Student: The target is primosomal replication protein N from Sutterella: MNLIEISGTLTSKEEVRYTPAGIPVFEGVFHHRSELTEANRIRKLEYDFPAIAFGALAESLNKAQMGQDVNIRGFLAPRSMKSSKLIVHITELN

The starting minibinder is: SEQELAEKVLAAIEEWLREEDPGYENAQDVAEGEVQIDRWEAAGVDPELVRRLREALRRLKPLVERYERERRRRHQ

Predicted complex (target, then binder):
Amino acid sequence: MNLIEISGTLTSKEEVRYTPAGIPVFEGVFHHRSELTEANRIRKLEYDFPAIAFGALAESLNKAQMGQDVNIRGFLAPRSMKSSKLIVHITELN
Amino acid sequence: SEQELAEKVLAAIEEWLREEDPGYENAQDVAEGEVQIDRWEAAGVDPELVRRLREALRRLKPLVERYERERRRRHQ
Repeated sequence: MNLIEISGTLTSKEEVRYTPAGIPVFEGVFHHRSELTEANRIRKLEYDFPAIAFGALAESLNKAQMGQDVNIRGFLAPRSMKSSKLIVHITELN
Repeated sequence: SEQELAEKVLAAIEEWLREEDPGYENAQDVAEGEVQIDRWEAAGVDPELVRRLREALRRLKPLVERYERERRRRHQ
């Protein structure tokens, strides 16, 4: 299983790109803030995370306004086979 | 337009090749790109652009395969 759910505010996005099949790609950065319990301690989280999306979802995100808040469902994987750094791959927005 | 989209796709592939970076691609994505180029040809996209796309994708394919082999080797 590889499923994540995380909220964020869209803070930047790259110029639209396409796969060799002509599928649109969204690449952007979201700002996350939350508070949760870890090891019986309250943790205040604040950080930026990169995310990618494809297809119709990418079309929607490429038109989104900066500062838009979203709830993201997706999975963790590298951006490409060349990178080992995990980023968020978006599959659903709420 | 299909012509404009095909031009953007060619630029992306050429960038991947210049950087020796497979981009987002795996073998399935390369195969889907081959199908899309055939569709563009049938739709009447500029034959020279189609030729360049095929050559670019032909060069991208071994790069993608190399990275896929490297990933599999690390899991053995």

All structures and outcomes here are computed predictions rather than measurements.

Is A12→S, in the binder's first helix, neutral for binding?

Tutor: No, it is predicted to be highly beneficial. Alanine only grazes target Y18, whereas serine rests against it and hydrogen-bonds to its backbone, probably anchoring the helix. Binder E19 also gains a salt bridge to target R17. This variant becomes the reference, the design that edits build on.

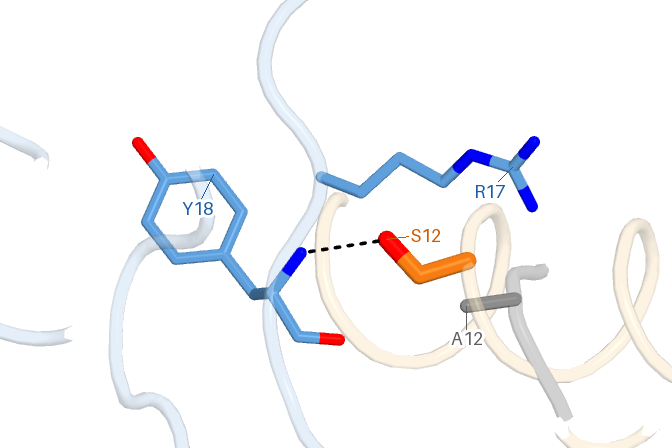
A12→S beside target R17 and Y18, with the old side chain gray, the new one orange and target residues blue. The close-ups each come from a single predicted structure, whose polar contacts are dashed; the discussion ignores those that don't recur across predictions.

Student: Does E25→V, in the binder's loop, improve binding?

Tutor: Yes, a predicted improvement, and it is carried forward. The reference's glutamate just brushes target M81, while valine sits against target P20. A compact nonpolar side chain plausibly suits that proline ring, though several other contacts shift too.

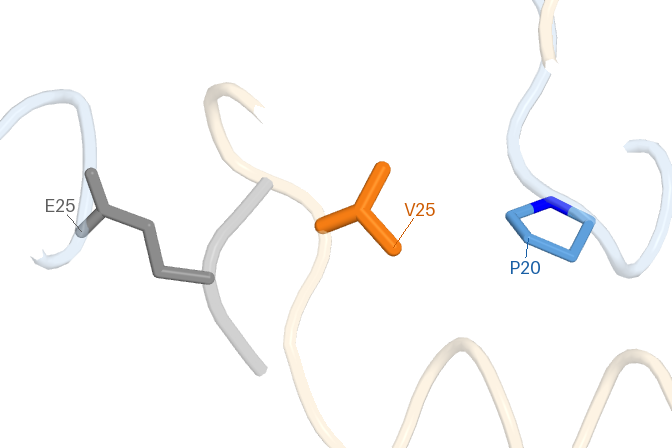
E25→V near target P20, with the old binder laid onto the new pose.

Student: Does G33→L, in helix 2, give better affinity than the reference?

Tutor: No, far poorer predicted affinity. Glycine lies at the edge of target P20 and A21. Leucine reaches P20, but binder I13 loses that proline and binder W16 loses target R17, suggesting that the bulk disturbs the surrounding fit.

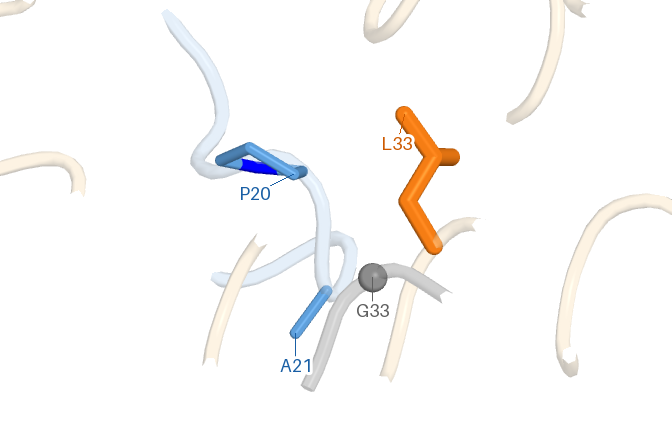
G33→L beside target P20 and A21.

Student: Would G33→I give the target a stronger partner?

Tutor: No, a much weaker one is predicted. This variant cannot be placed reliably on the target, so there are no contacts to interpret. Both substitutions suggest little room here, and glycine stays.

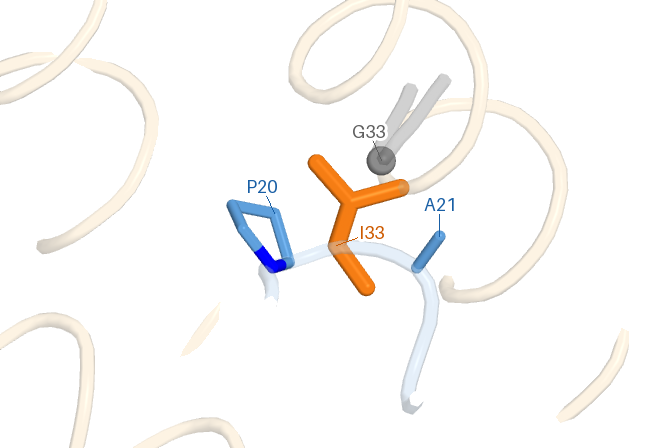
G33→I with target P20 and A21.

Student: Is L57→W, in helix 3, a neutral change?

Tutor: No, it is modelled as very detrimental. Both side chains meet target P20, but with tryptophan, binder I13 loses P20 and binder R74 loses its hydrogen bond to the target M81 backbone. The large ring may crowd a site that leucine already fills.

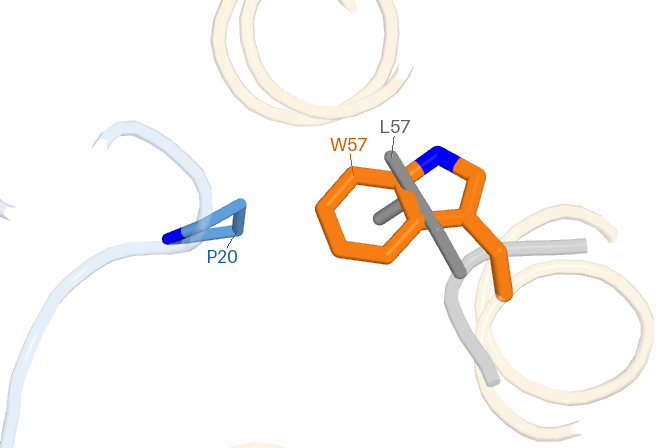
L57→W next to target P20.

Student: Is the E32→I variant, in helix 2, an improvement?

Tutor: No, a predicted regression. Glutamate skims target A21 and I23. Isoleucine leans on A21, but binder Q36 loses that contact and binder L5 loses target G22. The new contact seems to come at the expense of existing ones.

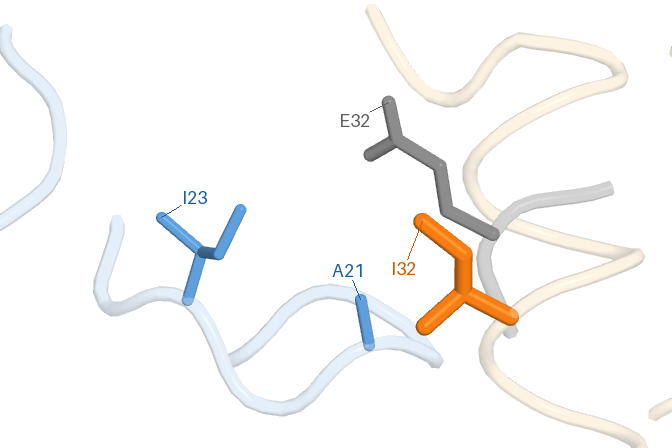
E32→I near target A21 and I23.

Student: Does Y24→F, in the loop, raise affinity?

Tutor: No, computed affinity is poorer. Either ring lies against target V25, I52 and F54, but phenylalanine exchanges target E27 for T19. Tyrosine's hydroxyl probably suits the polar rim of this hydrophobic strand surface.

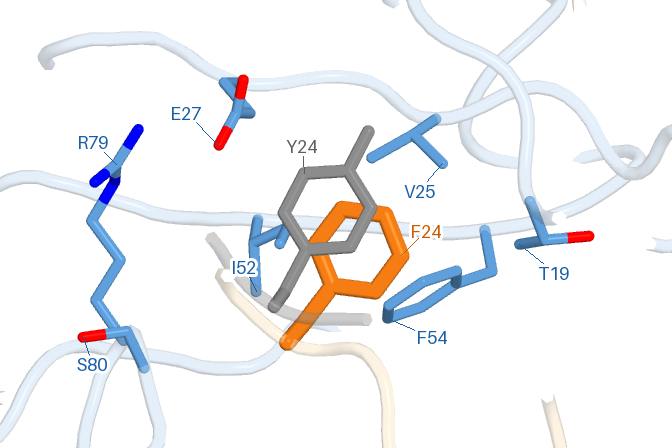
Y24→F among target T19, V25, E27, I52, F54, R79 and S80.

Student: Does Y67→L, in helix 3, make a stronger partner?

Tutor: No, an equivalent one is predicted, so tyrosine stays. Both residues contact target M81 and K82, which suggests that this packing needs no aromatic ring.

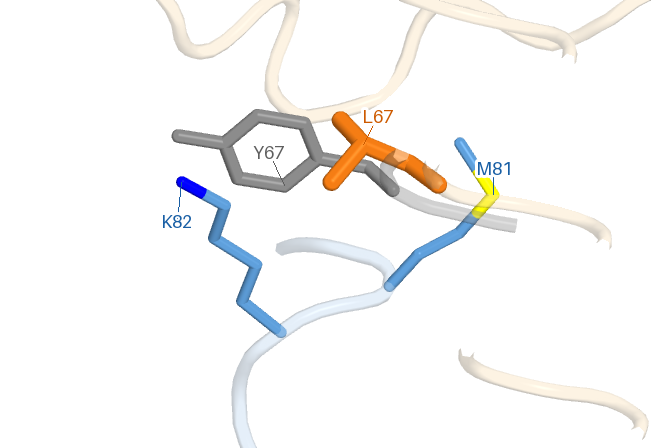
Y67→L beside target M81 and K82.

Student: Is Y67→F neutral for binding?

Tutor: Yes, neutral in the prediction, leaving the reference unchanged. Phenylalanine keeps the contacts with target M81 and K82. Unlike the hydroxyl at binder position 24, this one appears dispensable.

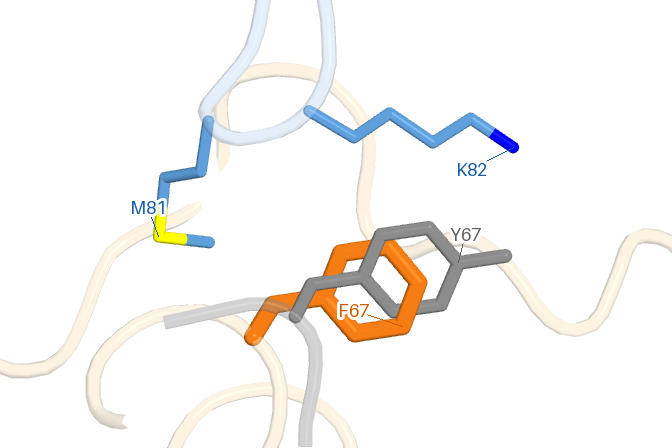
Y67→F beside target M81 and K82.

Student: Does E19→W, in helix 1, improve binding?

Tutor: No, it is a computed regression. Glutamate forms a salt bridge with target R17, while tryptophan finds no stable contact, and binder W16 loses R17 as well. Binder E15 pairs with the arginine instead, apparently without making up the loss.

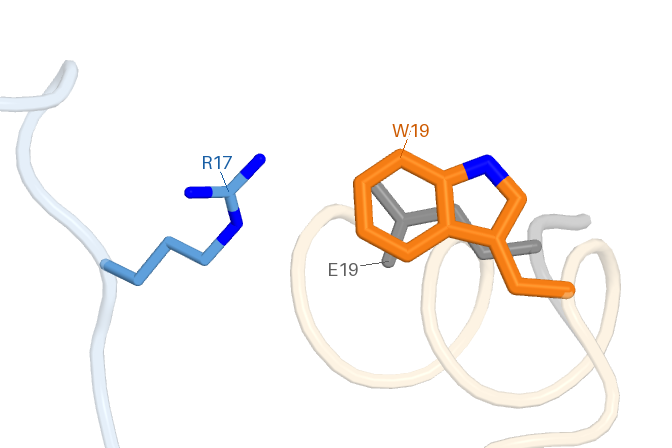
E19→W near target R17.

Student: Does R71→A, in helix 3, give better affinity?

Tutor: Yes, better predicted affinity, making this the new reference. Alanine touches target M81 as arginine does, while binder Y67 and R74 lose their contacts with it. The contacts don't explain the gain, though removing a positive charge near target K82 might help.

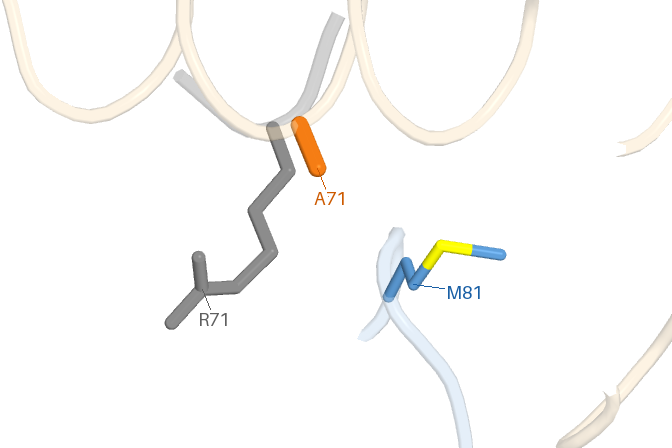
R71→A next to target M81.

Student: Does Y67→D offer the target a stronger partner than that reference?

Tutor: Yes, a stronger one is predicted, and the substitution is kept. Tyrosine here contacts only target K82, whereas aspartate touches both M81 and K82 and forms a salt bridge with the lysine. Binder D21 also pairs with K82, as binder E70 lets go. Negative charge seems well suited to this target loop.

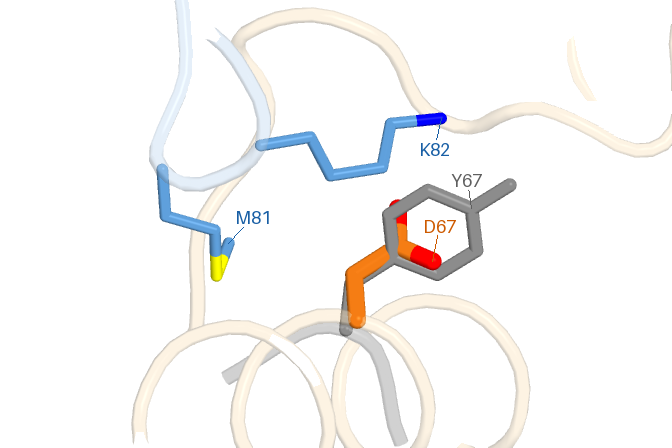
Y67→D beside target M81 and K82.

Student: Is D67→L a neutral change?

Tutor: No, it is predicted to be detrimental, so aspartate stays. Leucine still meets target M81 and K82, but the salt bridges from binder positions 67 and 21 disappear. Since tyrosine, leucine and phenylalanine rank alike in the earlier variants, charge is the likely advantage.

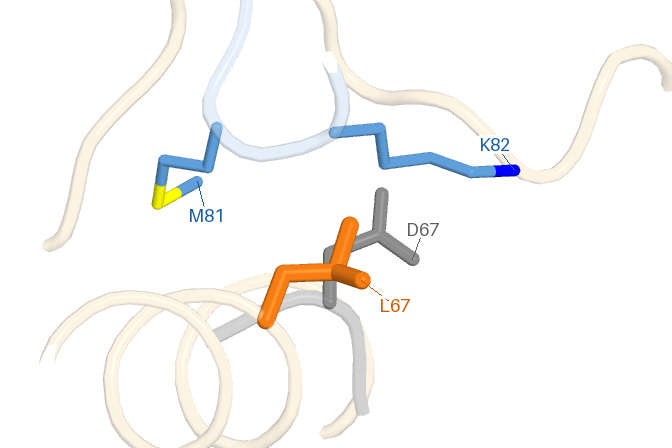
D67→L beside target M81 and K82.

Student: Is L60→I, in helix 3, an improvement?

Tutor: No, modelled binding is neither better nor worse, and leucine is retained. It hardly reaches target P20, and isoleucine makes no consistent target contact, so little changes at the interface.

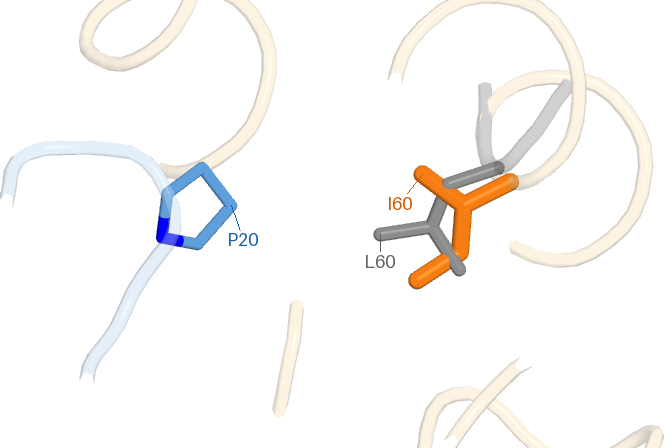
L60→I near target P20.

Student: Does S12→Y give better affinity than the reference?

Tutor: No, poorer affinity is expected. Tyrosine still contacts target R17 and Y18, but its hydrogen bond goes to the backbone of target V16 instead of Y18. Binder I13 loses target P20, and binder W16 moves from R17 and Y18 to P20. Serine's short reach probably seats the helix better.

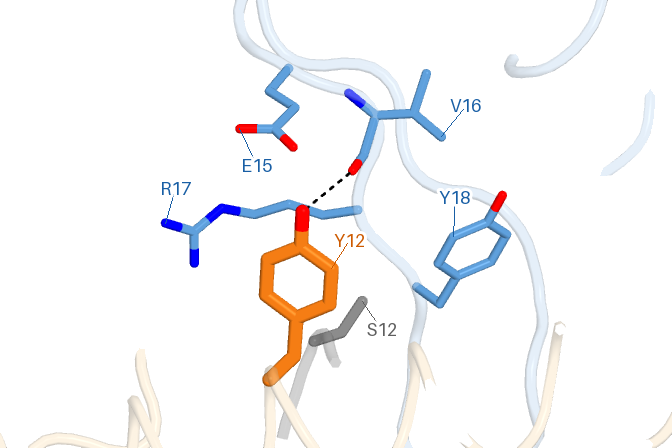
S12→Y among target E15, V16, R17 and Y18.

Student: Would K8→R, in helix 1, make a stronger partner?

Tutor: No, the prediction is an equivalent one, so lysine stays. Both long, positive side chains lie against target Y18. Binder W16 loses its Y18 contact at no evident cost.

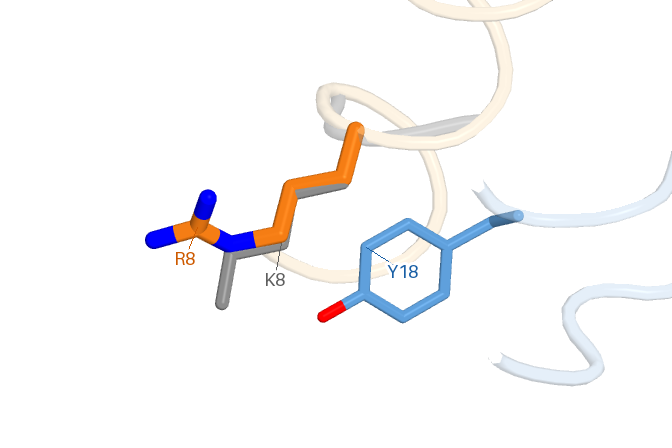
K8→R next to target Y18.

Student: Which design ranks best overall?

Tutor: The one combining A12→S, E25→V, R71→A and Y67→D, predicted to bind far better than the start, with a confidently modelled interface: SEQELAEKVLASIEEWLREEDPGYVNAQDVAEGEVQIDRWEAAGVDPELVRRLREALRRLKPLVERDEREARRRHQ

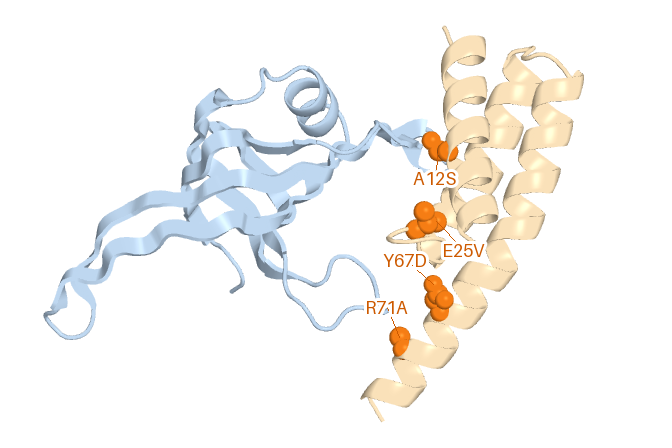
The final complex, with the target pale blue, the binder pale orange and side chains that differ from the start as orange spheres.

Student: What does this target want from a binder?

Tutor: Along the target strand carrying R17 and Y18, the predictions favor a small hydrogen-bonding serine at binder position 12 and an acidic residue at 19. At position 8, lysine and arginine serve equally.

Around target P20, they favor modest nonpolar side chains: valine at 25 and leucine at 57, alongside binder V9 and I13. Against target V25, E27, I52 and F54, they prefer tyrosine at 24, hydroxyl included. At the target's M81 and K82 loop, they favor aspartate at 67, which shares the lysine with binder D21, and alanine over arginine at 71.

They disfavor bulky replacements at binder positions 12, 33 and 57, isoleucine at 32, and hydrophobic residues in place of the acids at 19 and 67. A larger side chain can gain a contact of its own and still lower predicted affinity, apparently by displacing its neighbors.